The target was regulatory protein RecX from Coriobacteriia.

Target sequence: MSDDAEALRARLRSQIAAIEGNTAPTSGASEQPAVSSVSENTGVQESLCDNDEAERAFRKIERLACVREQASAELSRRLIREGFSEAATEAALSRALACGLIDDLRFADVLVRSRLAQGRGRQGIAAELAGLNITVDEVGAFEESEEGSSHEVDRALAVLERKPPRAKNRRDAAYRRLIRKGFGSDIASTAARLWAEAQSSRE

Starting minibinder sequence: SKEEDKRQIKEFRKYEKELRKWFRDSLKEADGNLDLMETRLKFIQIKIAYLGKRLGDEKMARKFNKEIIKELLDYLNQ

Predicted complex (target, then binder):
């Protein structure tokens, strides 16, 4: 058992003790719902967003975000595709962000940790985040993984060692696999060469 | 209204069931990555707090939270 696992267990036991010694847990996220919207002023100025439409849009976000983490860009596209107006979509997303149902940096942190654990390359992860309008500069898990190109080569080598390519041209097969995993071409070329050279030495 | 309250409660119990399933699947997906497991725990705790507020039942939220924390502890001890 590692010291890290023991530390996590200690934190979890502390949380349980706090719950059992207290009547209400302290929530860590701000969960203030959208405050009053002026739902009706009577007259021409109320046309920007139907309050019922905005509420339906929010309930859709709630159904999606309560069971999995969601990026705001994906939810926006989903709601527009399903026929919600841009105004209702924007109002619903603002409310969901304000109450903590969605948080793009929380989403990105989990995504990066998951992709790194799956052996994905940093270039592919950055491209994935860019497609969601998330800048890698603000994602701590991505910066923690940025220790230089030799570290990324070591990660690529680990991918190849876990499941060695079996094709006749091993170096080319290794390169193509690393490209598919999202490693940059420089990293993939270097790692494939080093791996293939190491395989030849073992023979 | 009373009928709207009943619909909200039924919907929340559905979320609770889906959140438990999501969390168990997330622990398997994390495959021993402790940081990811702890991040997933923080995520579900945010949702549990939201459900407690929406349902108006802080006792349910405390019970649900405690059960989820115990589930992670059990997973770590296997």
């Amino acid at each position: 058992m590692s010291d890290d696992a023991e530390a996590l267990r200690a934190r979890l036991r502390s949380q349980i003790a706090a719950i059992e010694g207290n009547t209400a847990p302290t929530s860590g996220a701000s969960e203030q719902p959208a405050v009053s919207s002026v739902s009706e002023n009577t007259g021409v100025q109320e046309s920007l967003c139907d309050n019922d439409e905005a509420e339906r849009a929010f309930r859709k976000i709630e159904r999606l975000a309560c069971v999995r983490e969601q990026a705001s860009a994906e939810l926006s596209r989903r709601l527009i595709r399903e026929g919600f107006s841009e105004a209702a979509t924007e109002a619903a997303l603002s409310r969901a962000l304000a109450c903590g149902l969605i948080d793009d940096l929380r989403f990105a942190d989990v995504l990066v940790r998951s992709r790194l654990a799956q052996g994905r390359g940093r270039q592919g992860i950055a491209a994935e985040l860019a497609g969601l309008n998330i800048t890698v500069d603000e994602v701590g898990a991505f910066e923690e993984s940025e220790e230089g190109s030799s570290h990324e080569v070591d990660r690529a080598l680990a991918v190849l060692e876990r499941k060695p390519p079996r094709a006749k041209n091993r170096r080319d097969a290794a390169y193509r696999r690393l490209i598919r995993k999202g490693f940059g071409s420089d990293i993939a070329s270097t790692a494939a060469r080093l791996w293939a050279e190491a395989q030849s030495s073992r023979e | 209204s009373k009928e709207e309250d009943k619909r909200q409660i039924k919907e929340f119990r559905k979320y609770e069931k889906e959140l438990r399933k999501w969390f168990r699947d997330s622990l398997k997906e994390a495959d021993g990555n402790l940081d990811l497991m702890e991040t997933r725990l923080k995520f579900i705790q945010i949702k549990i707090a939201y459900l407690g507020k929406r349902l108006g039942d802080e006792k349910m939220a405390r019970k649900f939270n405690k059960e989820i924390i115990k589930e992670l502890l059990d997973y770590l001890n296997q």

Every structure and binding outcome described here was computed, not measured.

## Trial 1: R54W

Under R54W, predicted affinity for the target went down. On binder helix 2, R54 had formed a salt bridge with target E62 and rested against target R59 despite their like charges. Tryptophan made no lasting contact and the binder shifted, suggesting that the charge pair helped hold it in place.

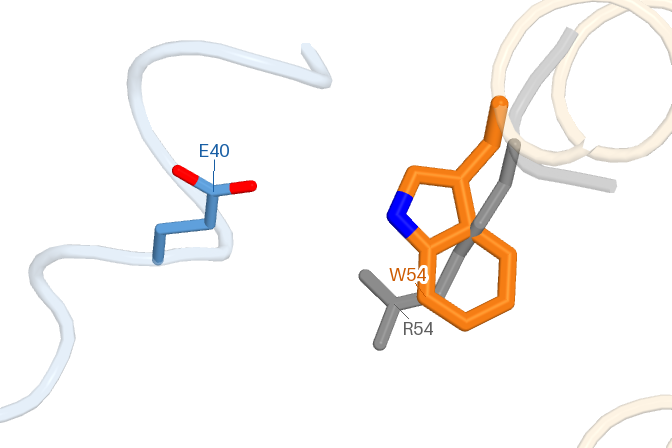
R54W near target E40, with the old binder laid onto the new pose, the old side chain gray, the new one orange and target residues blue. Each close-up shows one of several predicted models, with close polar atoms joined by dashes; the text counts only contacts that most of the models share.

## Trial 2: I69Q

The model indicated that I69Q weakened the interface. On binder helix 3, glutamine touched target L12, Q15 and I16, just as isoleucine had. A polar amide probably suited this largely hydrophobic patch less well.

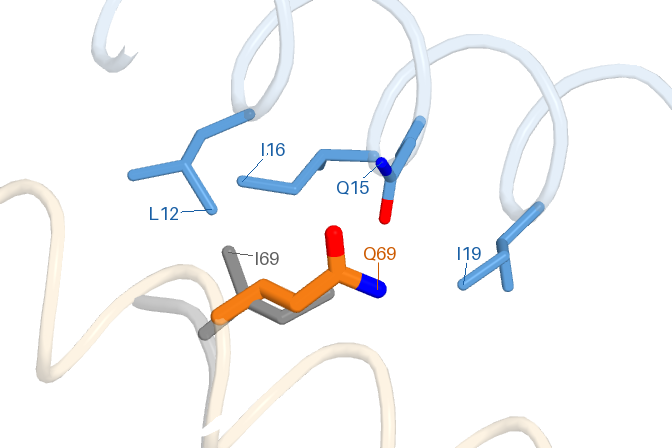
I69Q with target L12, Q15, I16 and I19.

## Trial 3: L19Y

L19Y was predicted to reduce affinity. On binder helix 1, leucine had sat against target C66, whereas tyrosine found no stable partner. The binder moved and its E18 left target V67, perhaps because the larger ring did not fit.

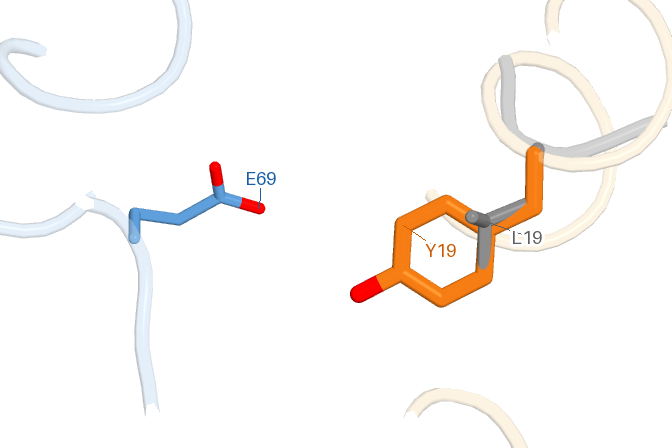
L19Y near target E69, with the old binder overlaid on the new pose.

## Trial 4: Y15D

With Y15D, modelled binding dropped, so the starting sequence remained the best design so far. The helix 1 tyrosine had covered target R63 and C66, but aspartate held neither. Binder E18 and W22 also lost their contacts with target V67 and R68, respectively. A short acid probably made a poor substitute for the ring, particularly near target E62.

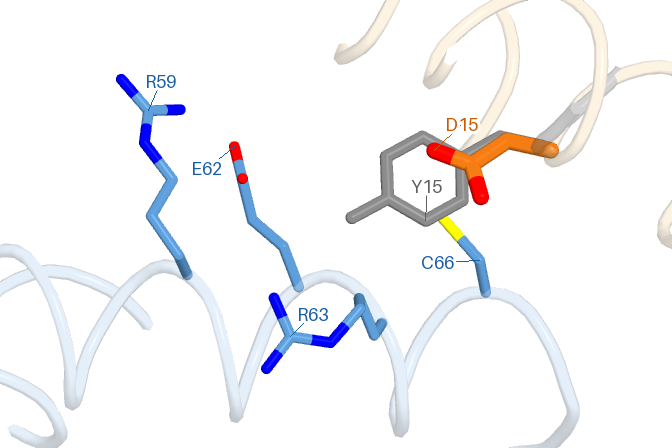
Y15D with target R59, E62, R63 and C66.

## Trial 5: F43N

Under F43N, predicted affinity went up, and the change was carried forward. Both side chains lay against target R106 from binder helix 2, so the contacts did not explain the gain. A small polar residue may have suited these charged surroundings better.

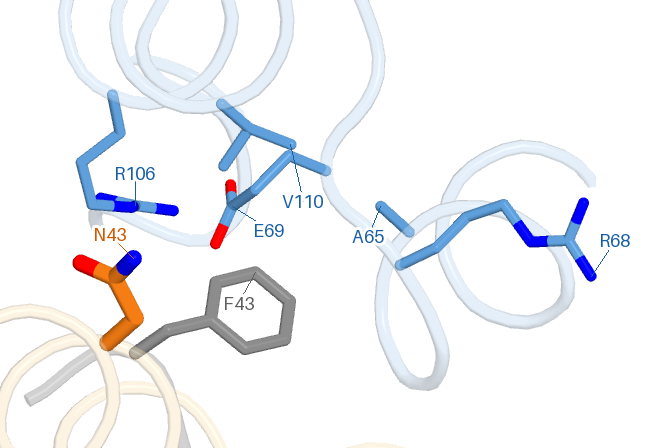
F43N with target A65, R68, E69, R106 and V110.

## Trial 6: E18M

In the model, E18M left the interface about as strong as in the best design so far, and it was not kept. Methionine on binder helix 1 touched target V67 as glutamate had, suggesting that this contact needed no charge.

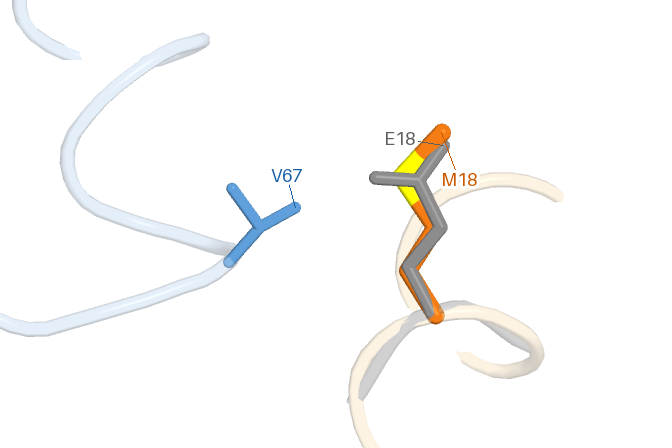
E18M beside target V67.

## Trial 7: L34N

L34N was predicted to be neutral for affinity and was not retained. On binder helix 2, leucine had met target D4, A5 and L8. Asparagine gave up D4, a contact that apparently mattered little.

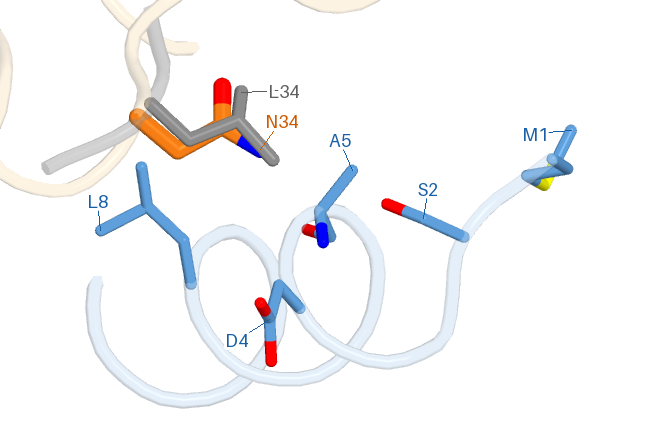
L34N with target M1, S2, D4, A5 and L8.

## Trial 8: E38Q

With E38Q, modelled binding held steady, and glutamate stayed. This helix 2 position remained against target L8, while its salt bridge to target R11 became a hydrogen bond. The charge pair appeared dispensable.

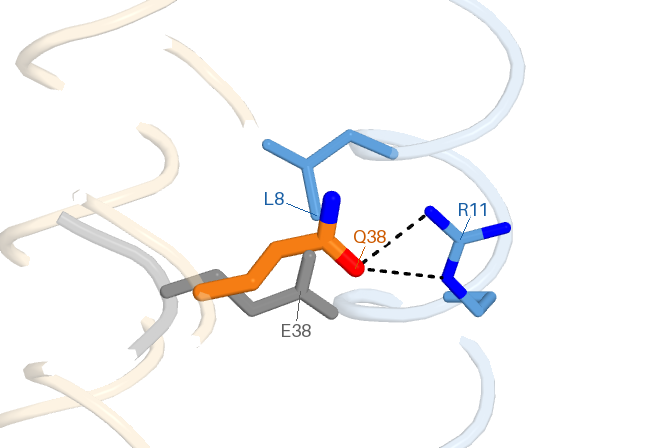
E38Q with target L8 and R11.

## Trial 9: Y50W

Under Y50W, predicted affinity fell sharply. On binder helix 2, tyrosine had nestled among target F58, E62, C66, C99 and L101 and hydrogen-bonded to E62. Tryptophan lost that bond along with the C66 and C99 contacts, and the binder shifted. New hydrogen bonds elsewhere, including binder N43 to target R106, did not compensate. The site probably favored both tyrosine's shape and its hydroxyl.

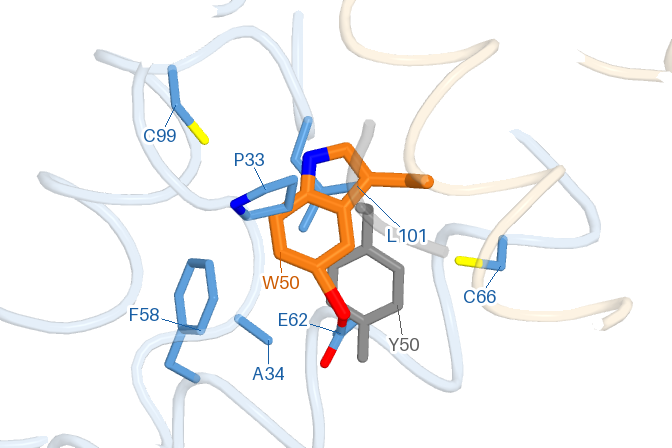
Y50W with target residues including F58, E62, C66, C99 and L101.

## Trial 10: L55N

The model showed L55N leaving interface strength about the same, and leucine was kept. Neither side chain at this helix 2 position touched the target consistently, which likely explained the indifference.

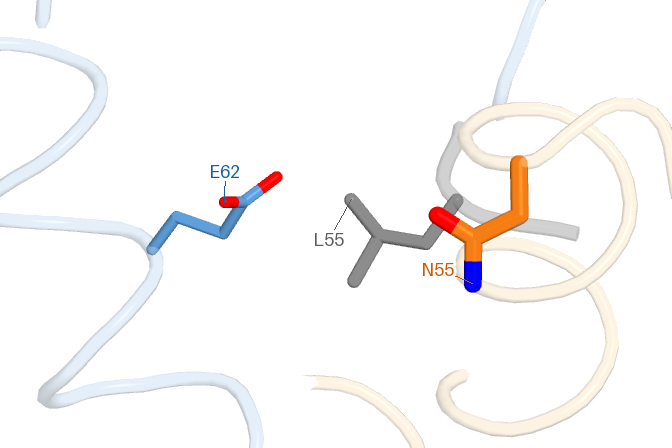
L55N near target E62.

## Trial 11: E18K

The prediction for E18K was little change in affinity, and it was not adopted. Lysine on binder helix 1 preserved the contact with target V67 despite the reversed charge, plausibly through its hydrocarbon stem.

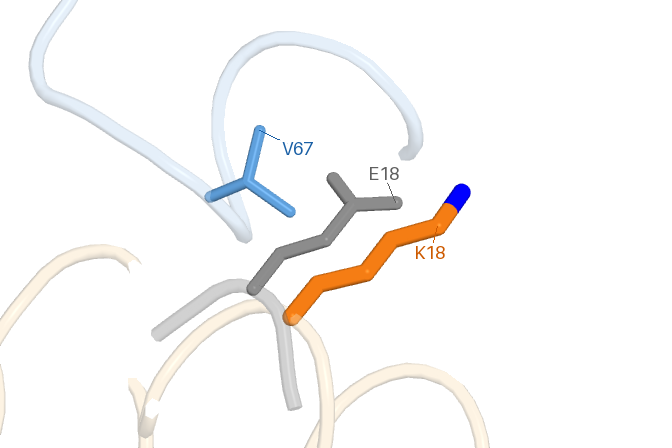
E18K beside target V67.

## Trial 12: E38Y

With E38Y, computed binding stayed level, so glutamate again remained. On binder helix 2, tyrosine gave up the salt bridge to target R11, lay across target L8, R11 and L12, and hydrogen-bonded to target Q15. The broader contact brought no evident net benefit.

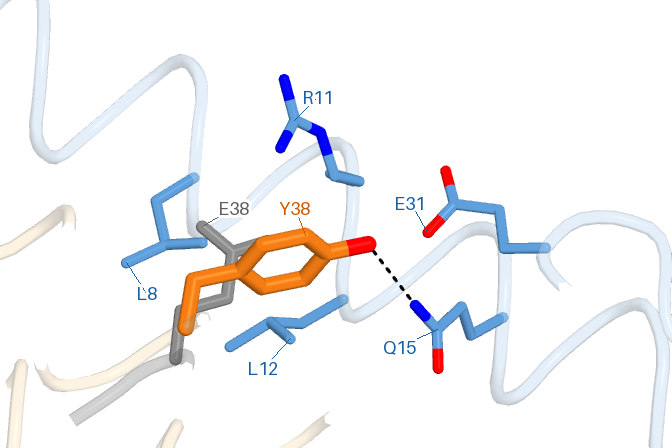
E38Y with target L8, R11, L12, Q15 and E31.

## Trial 13: R54G

Under R54G, predicted affinity dropped steeply. The salt bridge to target E62 disappeared, and glycine offered no contact in return. Since tryptophan had also done worse, losing that bridge was a plausible common cause. Glycine may additionally have destabilized binder helix 2.

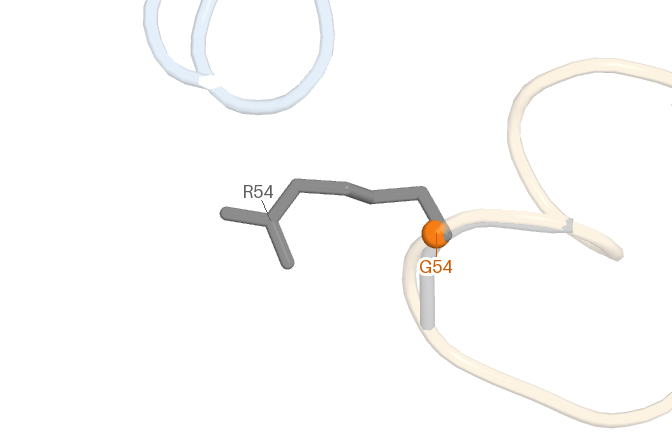
R54G with the old binder overlaid on the new pose and no target residue near enough to draw.

## Trial 14: K70E

According to the model, K70E left the interface about as strong, and it was not carried forward. Lysine on binder helix 3 had leaned on target I16, which glutamate only grazed. That contact seemed to contribute little.

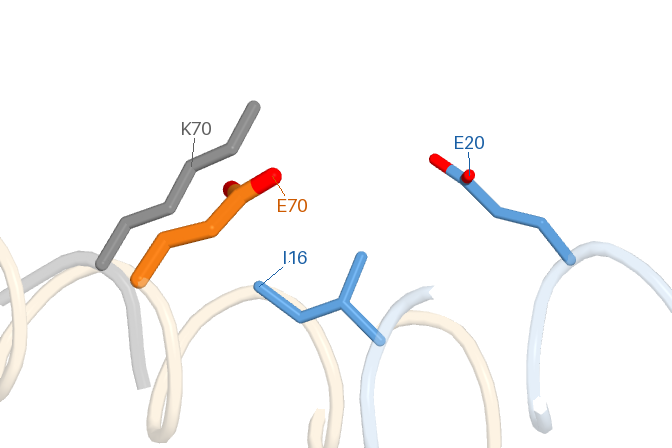
K70E with target I16 and E20.

## Trial 15: R40H

R40H was predicted to enhance affinity and joined F43N in the best design so far. On binder helix 2, arginine had formed a salt bridge with target D109 and touched target V110, but sat near the positive target R113. Histidine merely brushed V110, while binder L36 gained contact with target S114 and binder K47 with target A65. Relief of charge repulsion may have outweighed the lost bridge.

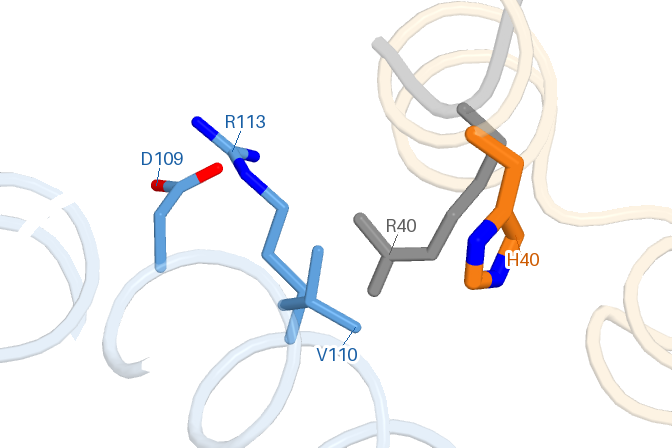
R40H with target D109, V110 and R113.

## Trial 16: E18M

When E18M was tried on the design carrying F43N and R40H, modelled binding rose, and the change was kept. Glutamate had touched target V67, but methionine now settled against target R63 and C66. Along the same helix, binder Y15 gained a hydrogen bond to target E62 and binder W22 reached target C66, while binder Y15 and L19 left target V67.

Only R40H distinguished this design from the one in trial 6, where E18M had been neutral. The histidine may have allowed helix 1 to seat differently, though the contacts did not reveal how.

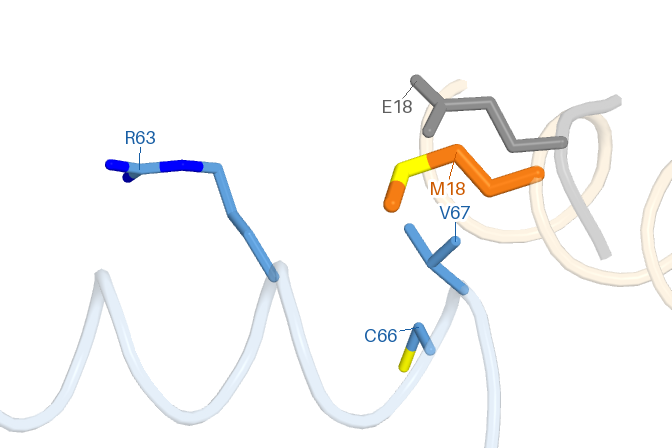
E18M with target R63, C66 and V67.

## The overall design and the target's preferences

The best design overall combined F43N, R40H and E18M. It was predicted to bind far better than the start, and its interface was modelled with confidence.

Final sequence: SKEEDKRQIKEFRKYEKMLRKWFRDSLKEADGNLDLMETHLKNIQIKIAYLGKRLGDEKMARKFNKEIIKELLDYLNQ

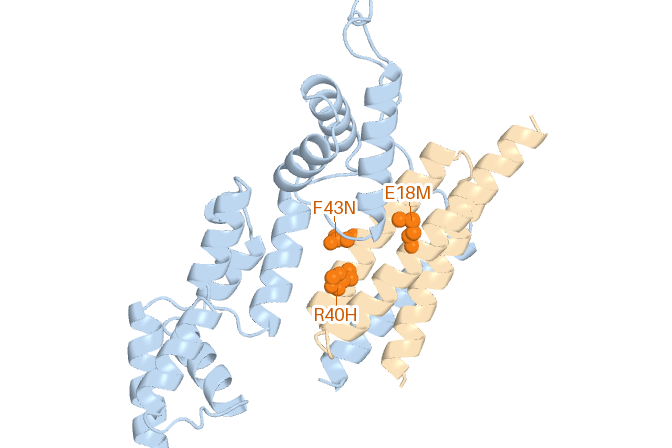
The whole final complex, with the target pale blue, the binder pale orange and the side chains changed by E18M, R40H and F43N as orange spheres.

The predictions favored a binder anchored around target E62 and C66. On binder helix 2, that meant tyrosine at 50 to hydrogen-bond with E62 and arginine at 54 to pair with its charge. On helix 1, it meant an aromatic Y15 and a compact hydrophobic L19 against C66, joined by methionine at 18 once H40 was present. On helix 3, hydrophobic I69 was preferred against target L12 and I16.

Near the positive target R106 and R113, the predictions favored smaller polar binder residues: asparagine at 43 and histidine at 40. Binder positions 34, 38, 55 and 70 tolerated the changes tried, without gain. The binder changes to avoid, on the model's evidence, were larger rings at 19 or 50, a short acid at 15, a polar amide at 69 and loss of the arginine at 54.